The target is a bacterial DUF4325 domain-containing protein.

Target sequence: MDIQLNKLIGDRCITAEQGQKLLAEIEPRLLAGENVTIDLTGIKTLLSLFLNNAIGPLFKHFDREQLDRLLSYANPSDSQRLTLDLILKNAEAYHRNPATKKAVDDTLARILEEMNI

Starting nanobody, numbered sequentially along the chain: QVQLVESGGGLVQAGGSLRLSCAVSGRTYSDHRTGWFRQAPGKEREFVATINQDGDSILYADSVKGRFTISRDTAKNMVFLQMNSLKIEDTALYYCAVLTVHFGFLGELEVRVDYWGQGTQVTVSS

Every structure and binding outcome here is a computed prediction, and nothing has been measured.

## Step 1: D54P

Q: Binder Asp54, in CDR2, forms a salt bridge with target Lys60. What does D54P do to the starting design?

A: It is expected to reduce affinity, so the starting design remains the current lead. Proline makes no lasting target contact, and losing the charge pair probably explains the cost.

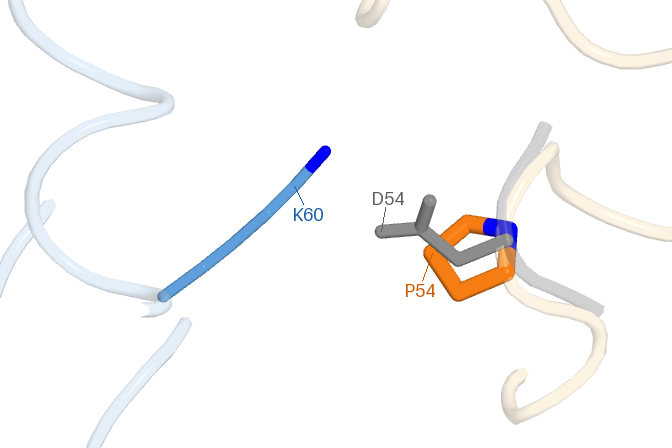
D54P beside target Lys60, with the old side chain gray, the new one orange and target residues blue. In every panel, a dashed line is a polar contact in that particular model; the description keeps to bonds found in a majority of the models.

## Step 2: V101Y and G107E

Q: In CDR3, Val101 rests against target Leu108, and Gly107 grazes target Asn90. How do V101Y and G107E fare together?

A: The pair is computed to be unfavorable and is dropped. Tyr101 still meets Leu108, while Glu107 finds no stable partner. Other contacts shift, with binder Phe103 leaving target Val104, but neither edit can be blamed alone.

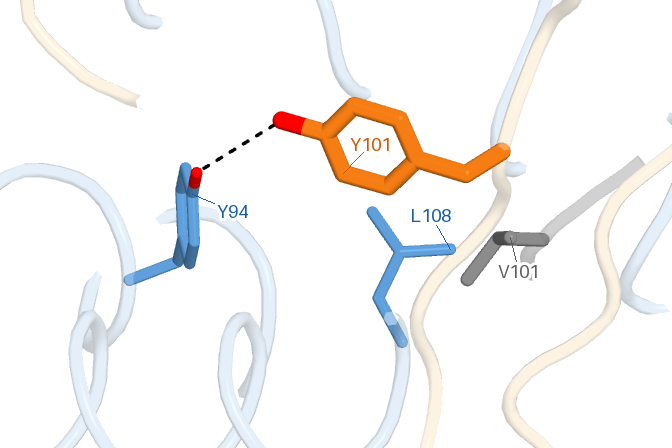
V101Y with target Tyr94 and Leu108.

## Step 3: F105L

Q: CDR3 Phe105 lies against target Leu47 and Thr83. What follows from F105L?

A: Predicted affinity is about the same, and the current lead stands. Leucine contacts target Ser48 and Thr83, suggesting that the aromatic ring offers little over a smaller hydrophobic group.

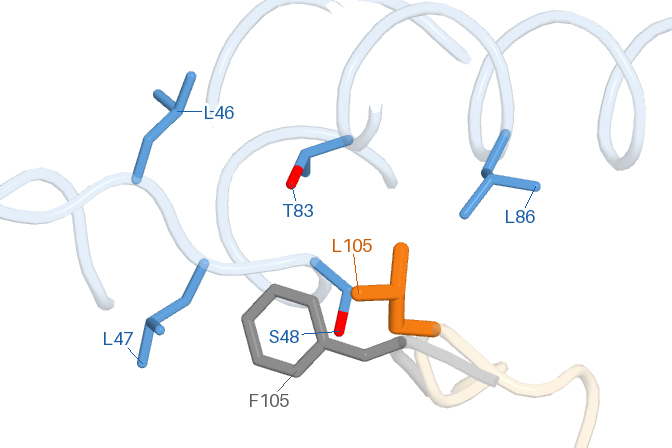
F105L with target Leu47, Ser48 and Thr83.

## Step 4: F105E

Q: What if F105E places a carboxylate where the same phenylalanine meets target Leu47 and Thr83?

A: This edit is expected to enhance affinity and enters the current lead. Glu105 hydrogen-bonds to both the backbone and side chain of target Ser48. The site seems to reward a hydrogen-bond acceptor more than nonpolar contact.

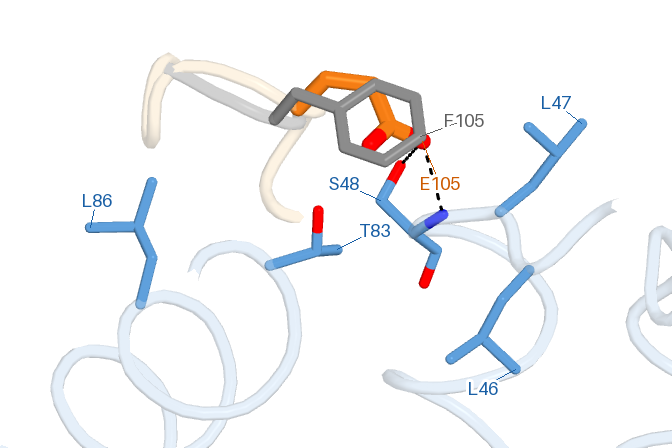
F105E with target Leu47, Ser48 and Thr83.

## Step 5: R27K and L99T

Q: CDR1 Arg27 has no persistent target contact, and CDR3 Leu99 only brushes target Leu112. What comes of R27K with L99T?

A: Together they are computed to be favorable, and both carry forward. Neither new residue engages the target steadily, although binder Arg33 gains a salt bridge to target Asp105. The benefit may be indirect and cannot be assigned to either edit.

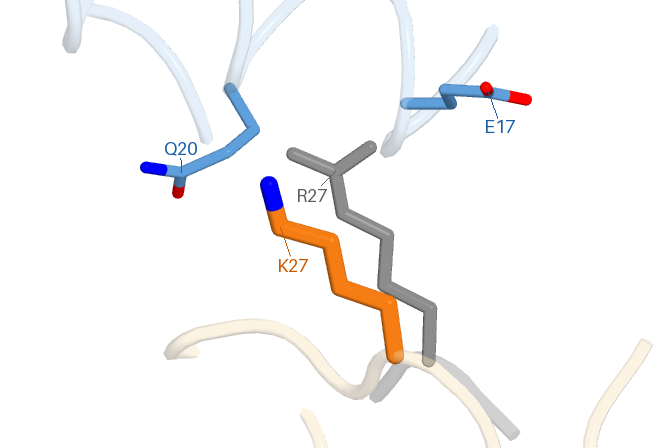
R27K with target Glu17 and Gln20.

## Step 6: Y29S and L59F

Q: CDR1 Tyr29 covers target Ala16, Glu17 and Gln20, while CDR2 Leu59 meets target Asp105, Leu108 and Ala109. How do Y29S and L59F perform?

A: They are expected to reduce affinity sharply and are discarded. Ser29 retains only Gln20, adding a hydrogen bond to target Asn53. Phe59 keeps leucine's partners, but nearby binder Asp56 loses its backbone hydrogen bond to target Lys101. Lost tyrosine packing or added CDR2 bulk could be responsible.

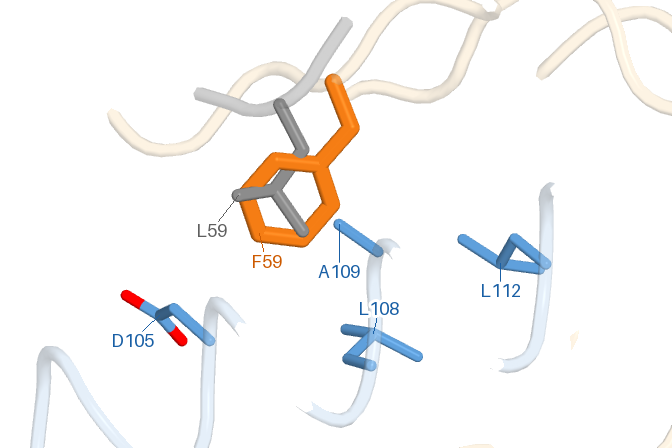
L59F with target Asp105, Leu108, Ala109 and Leu112.

## Step 7: G104L

Q: CDR3 Gly104 lightly contacts target Ser48 and Ile87. What is the effect of G104L?

A: The edit is computed to be unfavorable, so glycine stays. Leu104 makes a backbone hydrogen bond to target Asn90, but binder Glu105 trades its bonds to Ser48 for bonding to target Thr83. The added side chain probably reshapes the loop.

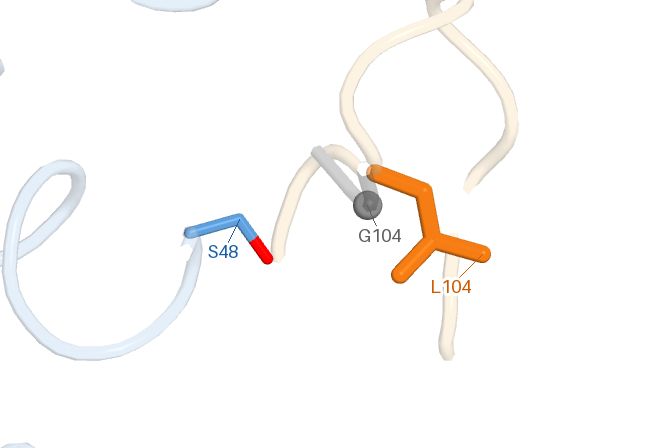
G104L with target Ser48.

## Step 8: E105F

Q: Binder Glu105 hydrogen-bonds to target Ser48. What happens when E105F restores the original residue?

A: Reduced affinity is expected, and glutamate remains. Phenylalanine contacts only target Thr83, and its ring cannot replace the hydrogen bonds, which supports the reading of step 4.

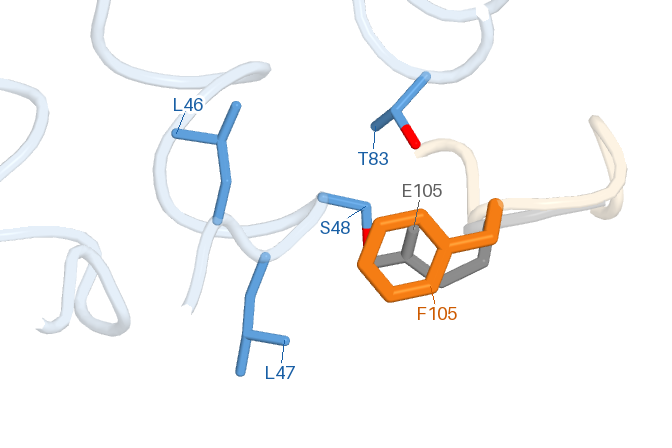
E105F with target Leu47, Ser48 and Thr83.

## Step 9: D31G

Q: CDR1 Asp31 touches and hydrogen-bonds to target Asn53. How does D31G compare?

A: It is computed to be roughly neutral and is not adopted. Glycine only skims Asn53, and the bridge from binder Arg33 to target Asp105 disappears. Neither that bridge nor the Asp31 side chain appears essential.

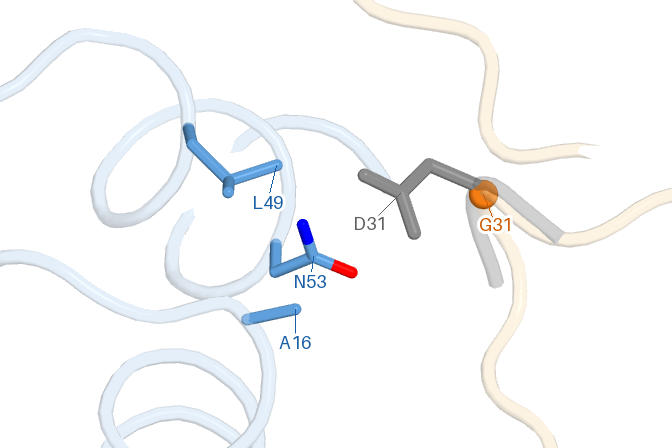
D31G with target Ala16, Leu49 and Asn53.

## Step 10: E105D

Q: E105D shortens the CDR3 side chain that bonds to target Ser48. What results?

A: Expected affinity is essentially unchanged, and the current lead keeps glutamate. Aspartate also bonds to the backbone and side chain of Ser48, so the carboxylate seems more important than its reach.

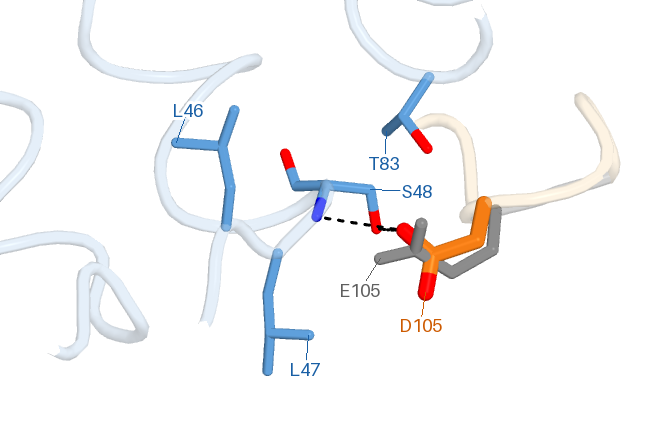
E105D with target Leu47, Ser48 and Thr83.

## Step 11: F103L and L109D

Q: CDR3 Phe103 nestles against target Asn90, Tyr94 and Val104, while its backbone bonds to target Ser48 and Asn52. Binder Leu109 meets target Val104, Leu108 and Ile111. What do F103L and L109D do?

A: The combination is computed to be strongly unfavorable and is dropped. Both new residues make only glancing contacts, and those backbone bonds vanish. Removing the ring and placing a charge beside a hydrophobic surface could each contribute.

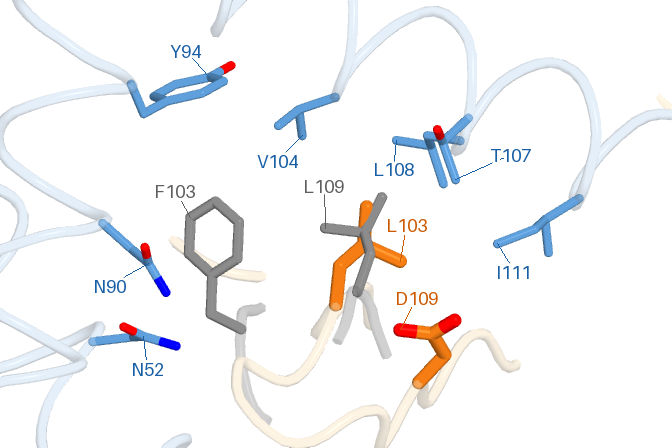
F103L and L109D with target Asn90, Tyr94, Val104, Leu108 and Ile111.

## Step 12: S57N

Q: CDR2 Ser57 hydrogen-bonds to target Asp105. How does S57N fare?

A: It is expected to reduce affinity, so serine stays. Asparagine preserves the bond, yet binder Asp54 loses packing against target Lys60, and binder Asp56 loses its bond to target Lys101. The larger amide may nudge the loop out of place.

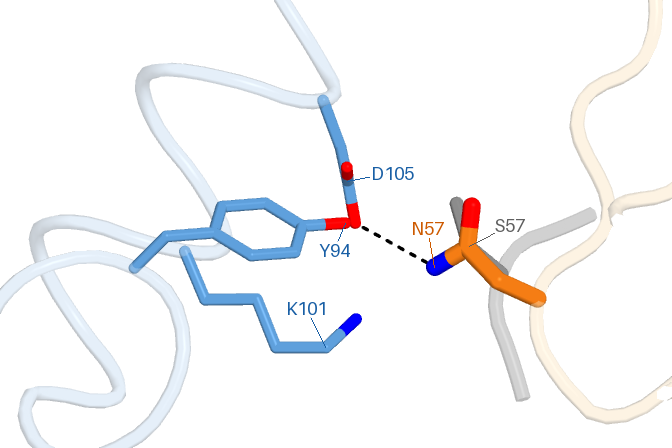
S57N with target Tyr94, Lys101 and Asp105.

## Step 13: E105I

Q: What if E105I replaces the glutamate bonded to target Ser48 with a branched, nonpolar residue?

A: The swap is computed to be unfavorable and is set aside. Isoleucine sits loosely near target Ser48, Thr83 and Leu86. Its side chain cannot hydrogen-bond, which is the likely cost.

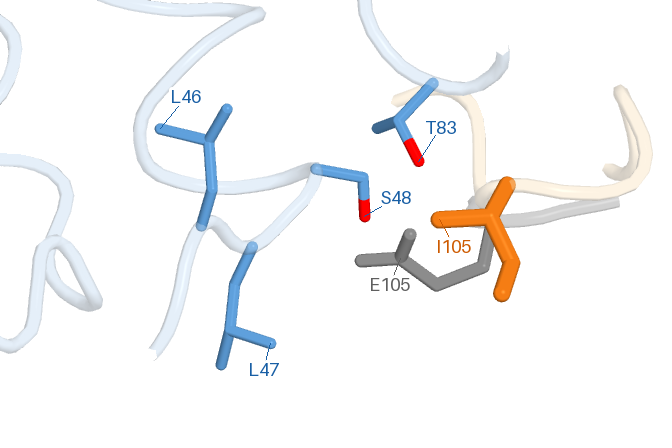
E105I with target Leu47, Ser48 and Thr83.

## Step 14: F103R

Q: The ring of binder Phe103 contacts target Asn90, Tyr94 and Val104. What does F103R bring?

A: A reduction in affinity is expected, and phenylalanine is retained. Arginine bonds to the backbone of Asn90 but gives up Tyr94, Val104 and the backbone bond to target Ser48. This largely nonpolar patch apparently suits an aromatic ring better than a charged group.

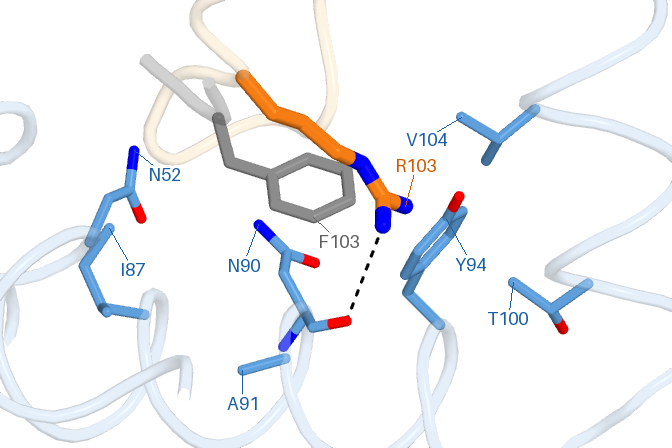
F103R with target Asn52, Asn90, Tyr94 and Val104.

## Step 15: S57R and G104A

Q: Binder Ser57 bonds to target Asp105, and binder Gly104 grazes target Ser48 and Ile87. What follows from S57R with G104A?

A: The pair is expected to reduce affinity greatly, and neither edit is kept. Arg57 forms a salt bridge with Asp105 and bonds to the backbones of target Tyr94 and Lys101, while Ala104 brushes Ser48. However, binder Asp54, Asp56 and His102 each lose a contact, so extra bulk may disturb either loop.

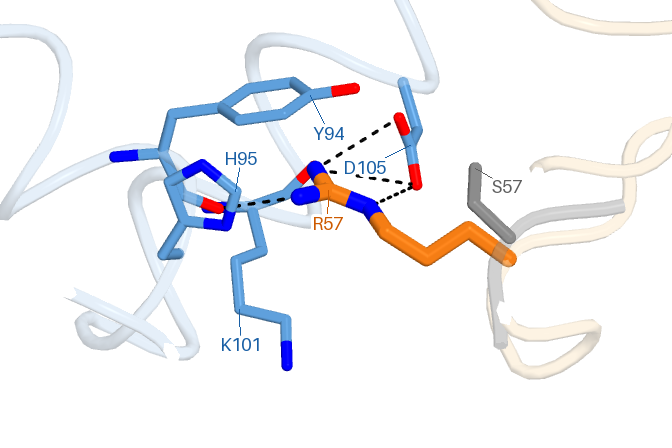
S57R with target Tyr94, His95, Lys101 and Asp105.

## Step 16: S57A and E105Y

Q: Binder Ser57 and Glu105 hydrogen-bond to target Asp105 and Ser48, respectively. How do S57A and E105Y compare?

A: They are computed to be highly unfavorable, leaving the current lead intact. Ala57 only skims target Tyr94 and Lys101, while Tyr105 lies against target Leu47, Ser48 and Thr83. Lost hydrogen bonds at both sites are a plausible cause, though each edit's share is unknown.

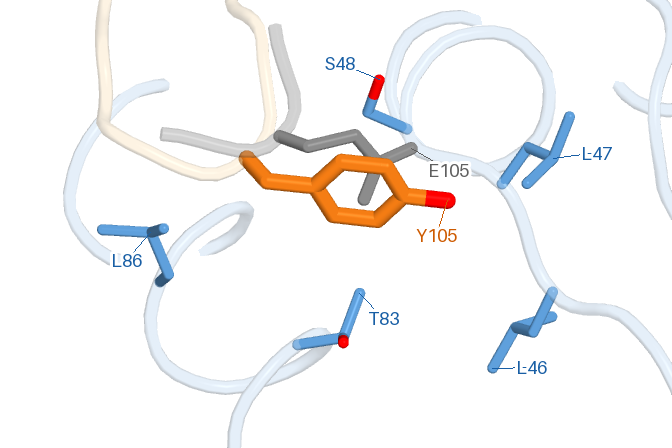
E105Y with target Leu47, Ser48 and Thr83.

## Step 17: D31S

Q: CDR1 Asp31 hydrogen-bonds to target Asn53. What does D31S do?

A: Enhanced affinity is expected, and the edit joins the current lead. Ser31 bonds to Asn53 through both side chain and backbone, and binder Ser30 adds a backbone bond to the same residue. Since glycine is neutral here, the gain probably reflects this network more than removal of the charge.

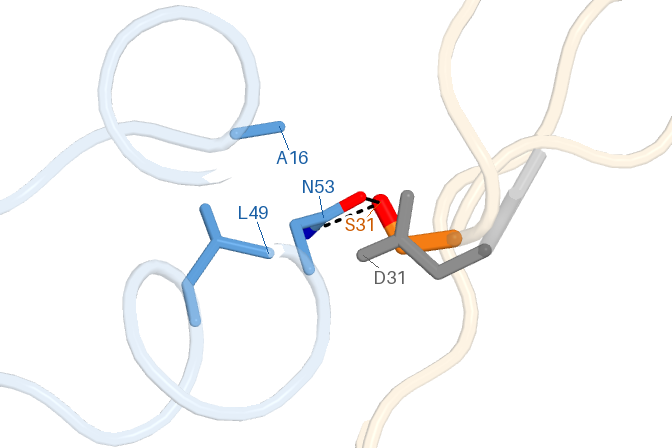
D31S with target Ala16, Leu49 and Asn53.

## What the predictions favor

The best design carries R27K, D31S, L99T and F105E. It is computed to be far more favorable than the start, with a confidently predicted interface.

Final sequence: QVQLVESGGGLVQAGGSLRLSCAVSGKTYSSHRTGWFRQAPGKEREFVATINQDGDSILYADSVKGRFTISRDTAKNMVFLQMNSLKIEDTALYYCAVTTVHFGELGELEVRVDYWGQGTQVTVSS

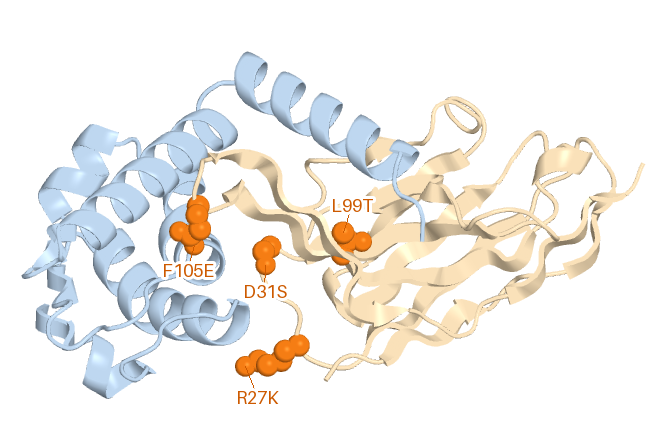
The final complex, with the target pale blue, the binder pale orange and side chains that differ from the start as orange spheres.

In CDR3, the predictions favor a carboxylate at position 105 for target Ser48, phenylalanine at 103 for the patch around target Tyr94, and glycine between them. Hydrophobic binder residues Leu59, Val101, Leu109 and Val111 gather around target Leu108, while framework Phe37 and Trp116 meet target Ile117, although no step isolates their contributions.

In CDR1 and CDR2, the predictions favor serine at 31 for target Asn53, aspartate at 54 for target Lys60, and a small hydrogen-bond donor at 57 for target Asp105.

They disfavor hydrophobic residues at binder position 105, arginine at 103, proline at 54, and added bulk at 57 or 104, where larger side chains tend to cost neighboring residues their contacts.